The target is an HxlR family transcriptional regulator.

Target sequence: MKPTSKTNKENLKPCPRTLCPVATTLELISGKWKGIILYHLFTGDKRFSELKTLIEGVTHRSLTLQLRELEADGLITRTVFPVIPPHVEYALSPLGRTMEPIINAMYDWGVAYNTRQVDNMPTVQGNQ

Starting antibody Fv, numbered sequentially along each chain: VH: QVQLQQPGAELVKPGASVKLSCKASGYDFTFDAMHWVKQRPGRGLEWIGRIFTYLDYAKYNEKFKSKATLTVDKPSSTAYMQLSSLTSEDSAVYYCARTPILSPTYFDYWGQGTTVTVSS VL: QAVVTQESALTTSPGETVTLTCRSSTGALANDQAVNWVQEKPDHLFTGLIGGTSNRLPGVPARFSGSLIGNKAALTITGAQTEDEAIYFCALYPHFIWVFGGGTKLTVL

Predicted complex (target, then binder):
């Protein structure tokens, strides 16, 4: 890994629209359910029905489409096991596994955000 | 082949800090999560935290958030855990352990542990 | 917060089949958690055995298998050997936090 010194010219550049690394990440995991699907796969491979049960509110069609997109982007794999009855599982690919810190940070930030929304809402009009 | 090397023992005084090392060899240190685990007799294993080496990003067990600090030095392939404000409750064996990132997550290699003794 | 419970001790004999279990305080393990099993032998020698509930790590003898049985994870040793005498820990990964069980001391007489 190259040094990422604060005096490096790359640290001073704006995030260009077409080359922004944030946009790269968003293109891979954007969508209503993709982050949540990845979240559940970090604890083990799952069948379609297991993911549908774990993800409250997802429709069969939405889950199917987002699993296909994740597979097409190379973040997950789909495996058919030759057993009776037939058994299909989804798993993180090697690339998908490298996203664990990102999903972890999203989870932690979300917990903190949700806690502040309940506990610490300021009252602006009442206090002026 | 894959080895995680830890010093055998550290003797420290209450109130002091200690920095434990875990030197990795025999594999590419870039894509790992390096974990730290505490063992005391009769208490099983306690997960302290882990650091993702490629992002220098650490996650801690809440119990240890104010006790432990995890860092890595990539050029030397060494992970560190600093324990602060030591008490007798910190006397334990501390292990480093690896979960690879590019394959299914499991604890595959462990260091031999460093015995920390906090005595007055 | 999850608490992971294992038998404190089990005794078996060479050639017998023994099953160690691992239970979470937060419910059944069937669909929510991948279970890891690790072995501790004397002088702090830790070796990974099972990841993802049932996947043997490279080099782990075939007599070791992992599964889910009811609401528990299980490590089964089919045809136990004297060198299998050790402490066995399970570990769970709820919400990006690892939680270890208390360990099961297996004696092979």
């Amino acid at each position: 890994m190259k040094p990422t010194s604060k005096t490096n010219k790359e640290n001073l550049k704006p995030c260009p629209r077409t080359l922004c690394p944030v946009a790269t990440t968003l293109e891979l995991i954007s969508g209503k359910w993709k982050g949540i699907i990845l979240y559940h796969l970090f604890t083990g491979d799952k069948r379609f029905s297991e993911l549908k049960t774990l993800i409250e509110g997802v429709t069969h069609r939405s889950l199917t489409l987002q699993l296909r997109e994740l597979e097409a982007d190379g973040l997950i794999t789909r495996t058919v096991f030759p057993v009776i009855p037939p058994h299909v599982e989804y798993a993180l690919s090697p690339l998908g596994r490298t996203m664990e810190p990102i999903i972890n940070a999203m989870y932690d930030w979300g917990v903190a955000y949700n806690t502040r929304q309940v506990d610490n809402m300021p009252t602006v009009q009442g206090n002026q | 082949q894959v080895q995680l090397q830890q010093p055998g023992a550290e003797l420290v005084k209450p109130g002091a800090s200690v920095k434990l090392s875990c030197k990795a060899s025999g594999y590419d240190f870039t894509f790992d999560a390096m974990h730290w685990v505490k063992q005391r007799p009769g208490r099983g294993l306690e997960w302290i935290g882990r650091i993702f080496t490629y992002l220098d990003y650490a996650k801690y067990n809440e119990k240890f958030k104010s006790k432990a600090t995890l860092t890595v030095d990539k050029p030397s392939s060494t992970a560190y855990m600093q324990l602060s404000s030591l008490t007798s409750e910190d006397s334990a064996v501390y292990y480093c352990a690896r979960t690879p990132i590019l394959s299914p997550t499991y604890f595959d290699y462990w260091g031999q542990g460093t015995t920390v003794t906090v005595s007055s | 917060q999850a608490v992971v419970t294992q038998e404190s001790a089990l005794t078996t004999s060479p050639g017998e089949t023994v099953t160690l279990t691992c239970r979470s305080s937060t419910g059944a393990l069937a669909n929510d958690q991948a279970v890891n099993w690790v072995q501790e032998k004397p002088d702090h020698l830790f070796t990974g055995l099972i990841g993802g509930t049932s996947n043997r790590l490279p080099g782990v003898p075939a007599r070791f298998s992992g599964s889910l049985i009811g609401n528990k994870a299980a490590l089964t040793i089919t045809g136990a050997q004297t060198e299998d005498e050790a402490i066995y820990f399970c570990a769970l990964y709820p919400h990006f936090i690892w939680v270890f069980g208390g360990g099961t001391k297996l004696t092979v007489l």

All structures and binding outcomes here are computed, and none has been checked by experiment.

Problem 1. This trial combines VH Phe31Tyr with VL His95Asp and Phe96Leu. Phe31 touches target Thr98, His95 hydrogen-bonds to target Tyr39, and Phe96 nestles among target Tyr39, Glu100, Ile103, Asn104 and Tyr107. What is the predicted verdict?

Solution. Strongly detrimental. No reliable binding pose emerges. Leucine may underfill the aromatic site, but any of the three could be responsible.

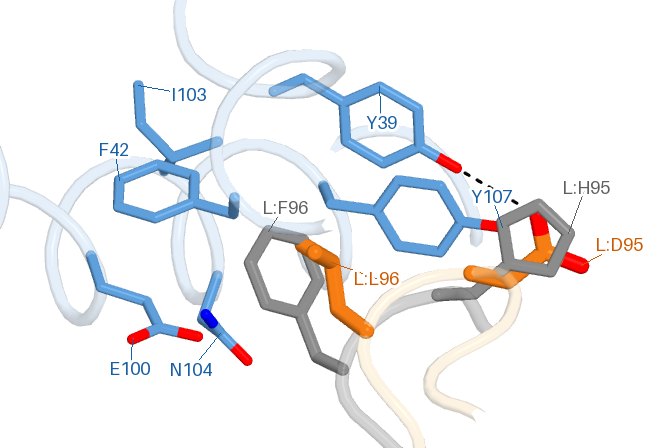
VL Phe96Leu and His95Asp near target Tyr39 and Tyr107, with old side chains gray, new ones orange and target residues blue. These views use one predicted model apiece and draw its polar contacts as dashes; the text follows the consensus of the predictions, so the two can differ.

Problem 2. In CDR-H2, VH Arg50 hydrogen-bonds to target Asn104 and Leu55 rests on target Pro101. Is Arg50Asp with Leu55Val a predicted improvement or regression?

Solution. A large regression, with no dependable pose. Aspartate may be repelled by target Glu100, and valine may fall short of the proline.

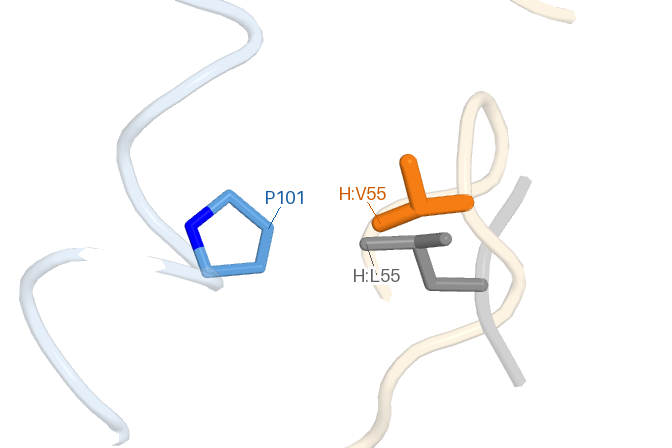
VH Leu55Val beside target Pro101.

Problem 3. VH Tyr54 covers target Thr98 and Pro101 and hydrogen-bonds to the Thr98 backbone, while VH Ser103 and Thr105 graze target Arg97. Are Tyr54Asn, Ser103Asn and Thr105Lys together predicted to bind worse than the running best?

Solution. Yes, worse. Asn54 makes no lasting contact and Asn103 only grazes Arg97. Lys105 gains a salt bridge to target Glu100, but losing the ring's packing probably outweighs it.

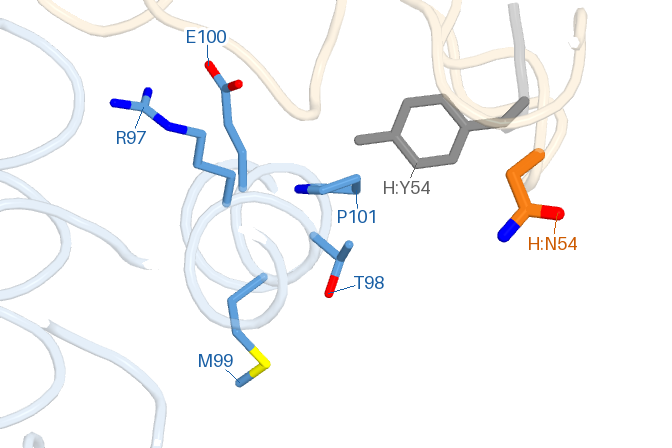
VH Tyr54Asn near target Thr98 and Pro101.

Problem 4. VL Tyr93 lies against target Glu100 and hydrogen-bonds to it, while VH Ser103 is peripheral. Do predictions make VH Ser103Tyr with VL Tyr93Arg worth synthesizing for tighter binding?

Solution. No, it probably binds far worse, and its placement is uncertain. Arginine complements glutamate's charge but may not replace the ring's fit; added bulk at 103 is another suspect.

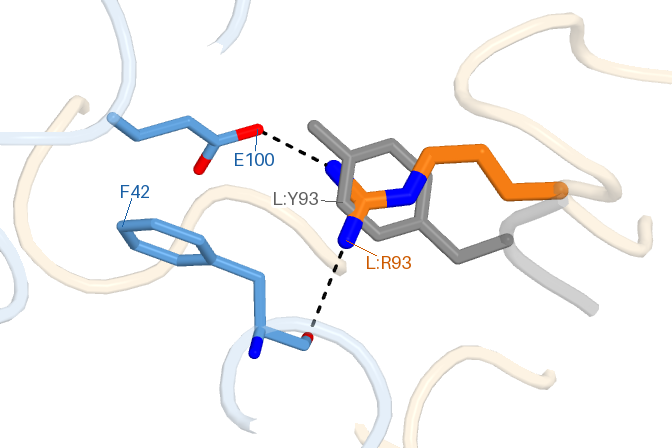
VL Tyr93Arg near target Phe42 and Glu100.

Problem 5. Consider VH Ile101Leu and Ser103Glu with VL Ala34Ile. Ile101 contacts target Arg97 and Thr98, Ser103 brushes Arg97, and Ala34 meets target Thr43 through packing and a backbone hydrogen bond. What is the computed verdict?

Solution. Neutral, so none is kept. Leu101 preserves its contacts and Glu103 forms no salt bridge. Ile34 trades the hydrogen bond for packing on target Phe42, perhaps an even exchange.

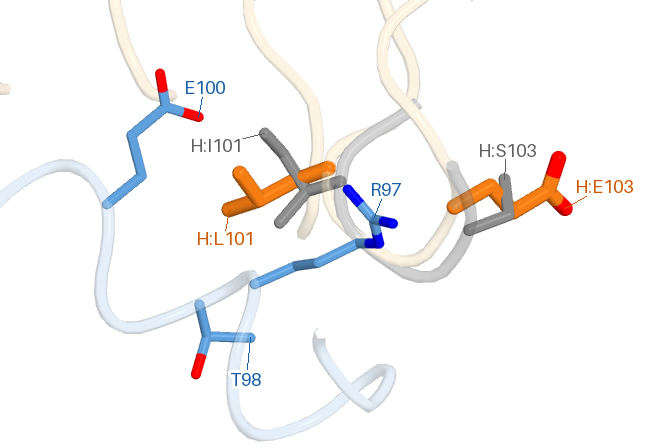
VH Ile101Leu and Ser103Glu near target Arg97 and Thr98.

Problem 6. VH Phe52 lies on target Glu100 and Pro101, and VL Phe96 sits between target Tyr39 and Tyr107. Do Phe52Ile and Phe96Tyr improve predicted binding or set it back?

Solution. They set it far back, leaving no credible pose. Isoleucine lacks a flat face, and the added hydroxyl may not fit a snug site.

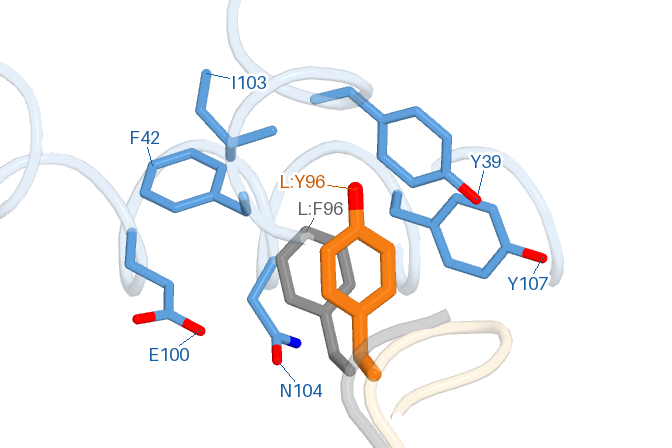
VL Phe96Tyr laid onto the earlier pose, near target Tyr39 and Ile103.

Problem 7. VH Ile101Val and VL Ala34Gly trim side chains touching target Arg97 and Thr98, and target Thr43, respectively. Is predicted binding worse?

Solution. No, it is better, and this becomes the running best. Val101 contacts target Pro94 and Arg97, while Gly34 scarcely reaches Thr43. VH Thr105 gains hydrogen bonds to Arg97 and the target Phe42 backbone. Although some contacts disappear, smaller residues may let the loops settle better.

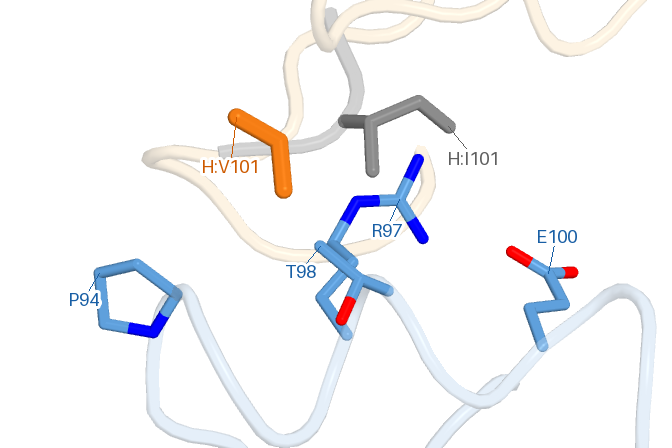
VH Ile101Val near target Pro94, Arg97 and Thr98.

Problem 8. VH Tyr57 rests on target Pro101, and VH Pro100 skims target Arg97. Is Tyr57Phe with Pro100Asp worth making for tighter predicted binding?

Solution. Probably not, since binding looks unchanged. Phe57 keeps the proline contact, suggesting the ring suffices here, and Asp100 finds no steady partner.

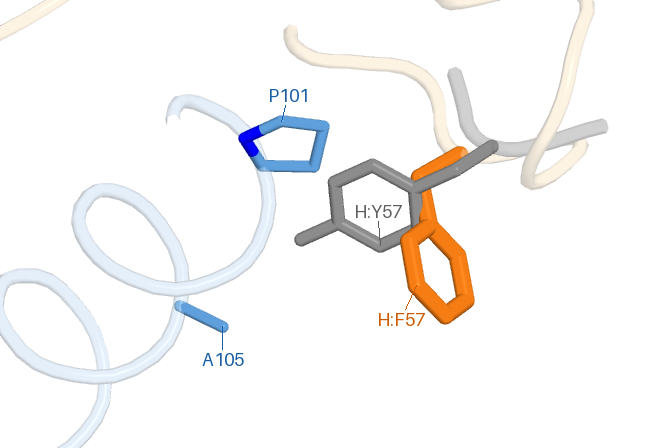
VH Tyr57Phe near target Pro101 and Ala105.

Problem 9. VL Gly34Arg and Tyr93Trp enlarge residues that respectively graze target Thr43 and hydrogen-bond to target Glu100. What verdict is predicted?

Solution. Strongly detrimental, without a trustworthy pose. Since position 34 accepted isoleucine earlier, bulk there is an incomplete explanation; arginine's length and charge, or losing the tyrosine hydroxyl, may matter.

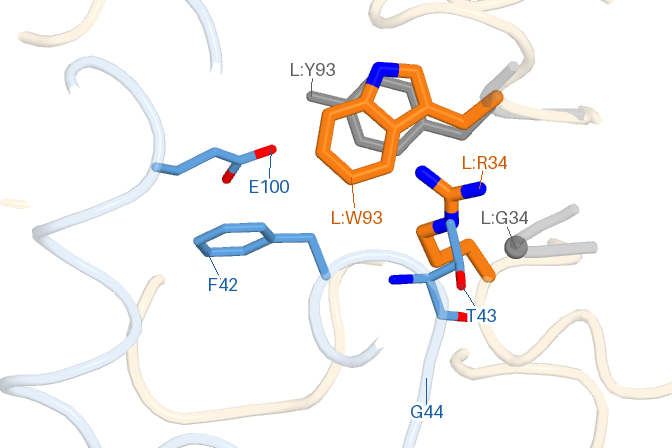
VL Gly34Arg and Tyr93Trp laid onto the earlier pose, near target Thr43 and Glu100.

Problem 10. VH Lys59 forms a salt bridge with target Asp108, and VL His95 hydrogen-bonds to target Tyr39 and Tyr107. Are Lys59Val and His95Met a modelled improvement or regression?

Solution. A large regression, with no settled pose. Both hydrophobic replacements probably strip target polar groups of their partners.

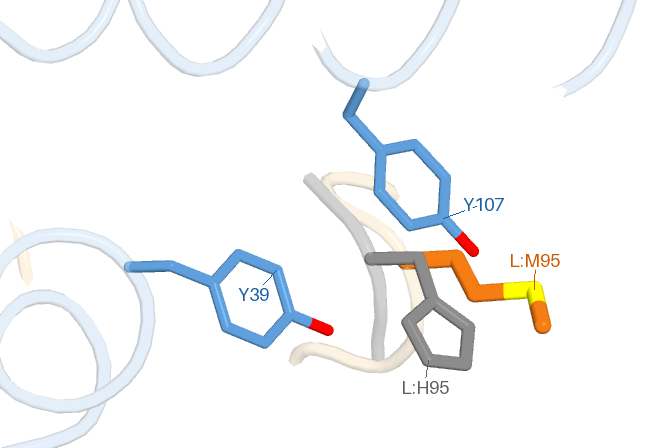
VL His95Met laid onto the earlier pose, near target Tyr39 and Tyr107.

Problem 11. VL Asn31 hydrogen-bonds to target Asp45, Lys46 and Glu50, while VL Gly52 skims target Thr43 and Gly44. Are Asn31Pro and Gly52Ala expected to weaken binding?

Solution. Yes, greatly. Ala52 keeps the same light contacts, but Pro31 merely brushes Glu50. Proline has neither a polar side chain nor a backbone NH, so the lost hydrogen bonds are the likely cause.

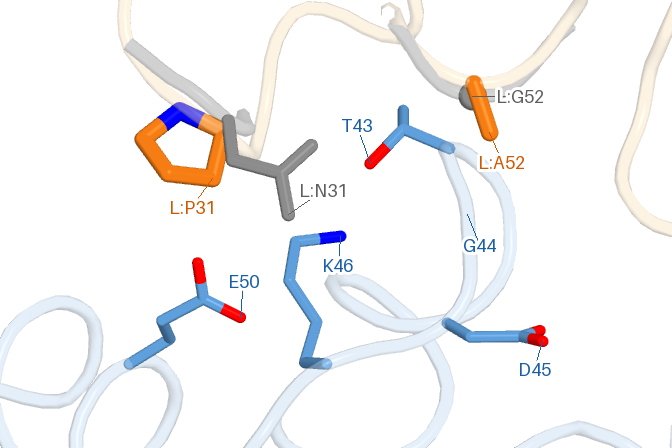
VL Asn31Pro and Gly52Ala near target Thr43, Lys46 and Glu50.

Problem 12. In CDR-L3, neither VL Pro94 nor Trp98 steadily touches the target. Is Pro94Gly with Trp98Tyr worth synthesizing, judging by predicted binding?

Solution. Yes, likely worth it, and it becomes the running best. Gly94 just reaches target Thr43, and Tyr98 stays out of contact. VH Arg50 gains a salt bridge to target Glu100 and VH Tyr54 regains target Pro101, though VH Thr105 loses its hydrogen bonds. The benefit seems indirect, perhaps from reshaped loops.

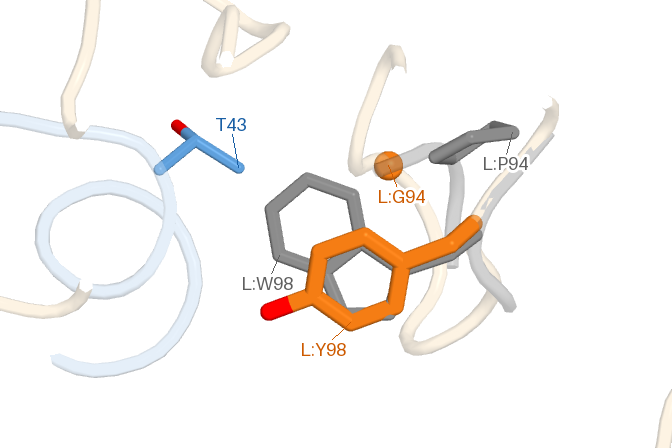
VL Pro94Gly and Trp98Tyr with target Thr43.

Problem 13. Take VH Asp56Gly, Thr99Ser and Pro104Lys. Of the old residues, only Pro104 steadily contacts the target, at Arg97. What is the predicted verdict?

Solution. Beneficial, and all three are carried forward. Lys104 forms a salt bridge with target Asp45, while Gly56 and Ser99 make no stable contact. The charge pair is a plausible reason, though untested alone.

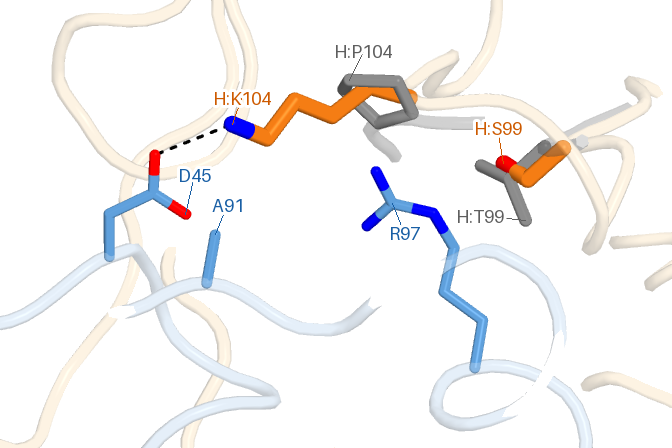
VH Pro104Lys and Thr99Ser near target Asp45 and Arg97.

Problem 14. VL Asp32 and Thr53 both skim target Thr43, and VL Phe96 fills the site by target Ile103. Do Asp32Lys, Thr53Asp and Phe96Leu bring a predicted improvement or regression?

Solution. A large regression, lacking a convincing pose. Phe96Leu recurs from trial 1 with different companions, which strengthens suspicion without isolating it.

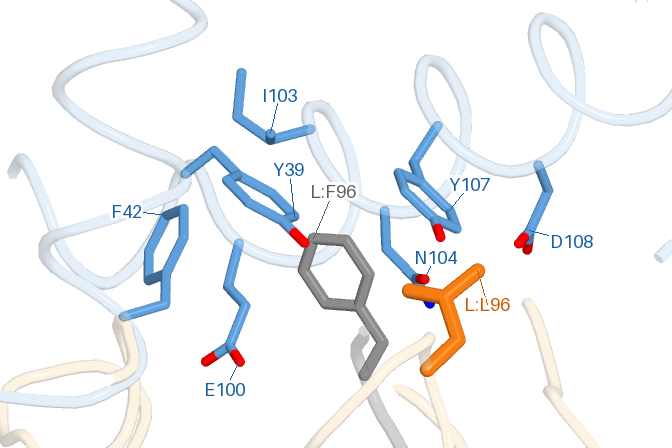
VL Phe96Leu laid onto the earlier pose, near target Tyr39, Ile103 and Tyr107.

Problem 15. VL Gly52Ser alters a glancing contact with target Thr43 and Gly44, and VL Phe96Asn replaces the ring beside target Tyr39 and Tyr107. Is computed binding worse?

Solution. Yes, far worse, with no reliable pose. Small, polar asparagine probably leaves a largely hydrophobic site unfilled, though serine may contribute.

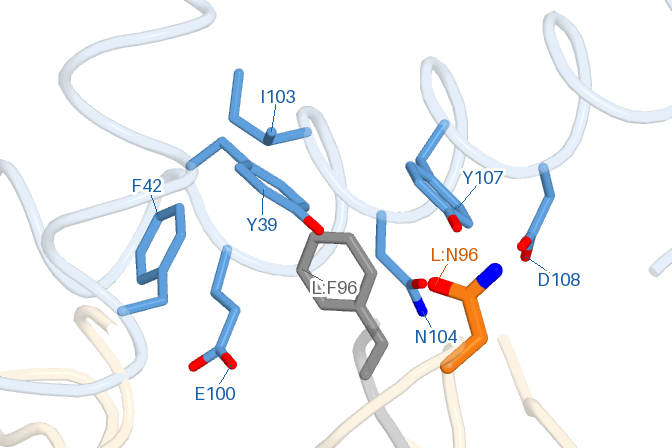
VL Phe96Asn laid onto the earlier pose, near target Tyr39 and Tyr107.

Problem 16. This trial joins VH Phe52Arg and Tyr57His with VL Phe96Gln. Both VH rings cover target Pro101, Tyr57 also hydrogen-bonds to target Asp108, and Phe96 contacts target Ile103 and its neighbors. Do predictions justify synthesis?

Solution. No, it probably binds far worse, and no clear pose forms. More polar side chains likely sacrifice packing along the target helix.

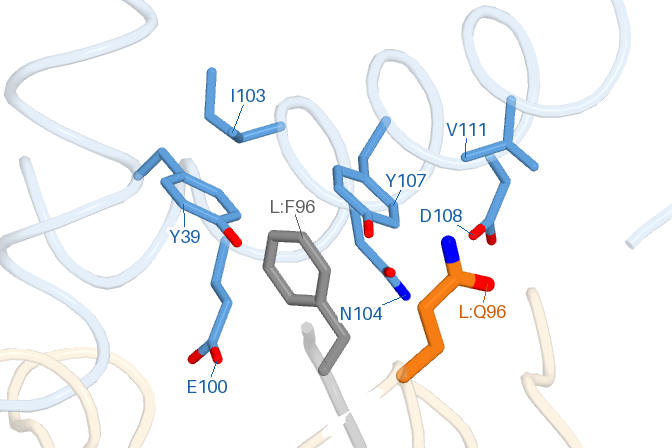
VL Phe96Gln laid onto the earlier pose, near target Ile103 and Tyr107.

The overall best comes from trial 13 and is predicted to bind far better than the start. It carries VH Asp56Gly, Thr99Ser, Ile101Val and Pro104Lys, plus VL Ala34Gly, Pro94Gly and Trp98Tyr.

Final sequence: VH: QVQLQQPGAELVKPGASVKLSCKASGYDFTFDAMHWVKQRPGRGLEWIGRIFTYLGYAKYNEKFKSKATLTVDKPSSTAYMQLSSLTSEDSAVYYCARSPVLSKTYFDYWGQGTTVTVSS VL: QAVVTQESALTTSPGETVTLTCRSSTGALANDQGVNWVQEKPDHLFTGLIGGTSNRLPGVPARFSGSLIGNKAALTITGAQTEDEAIYFCALYGHFIYVFGGGTKLTVL

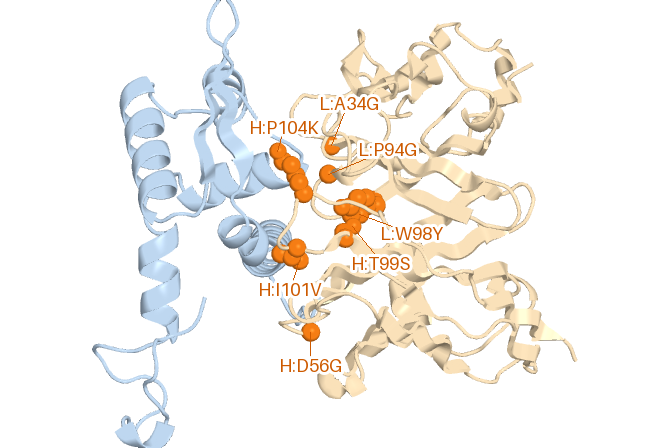
The final complex, with the target pale blue, the binder pale orange and changed side chains as orange spheres.

The predictions favor aromatic cover for the target helix spanning Arg97 to Asp108: VH Phe52, Tyr54 and a ring at 57 around target Pro101, and VL Phe96 by target Tyr39, Ile103 and Tyr107. They favor positive charges at VH 50, 59 and 104, facing target Glu100, Asp108 and Asp45, and hydrogen-bonding side chains at VL Tyr93 and His95. Compact residues suit VH 101 and VL 34 and 94. They disfavor proline at VL 31, removing these rings or polar partners, and every replacement tried for VL Phe96, although each substitution was tested only in combination.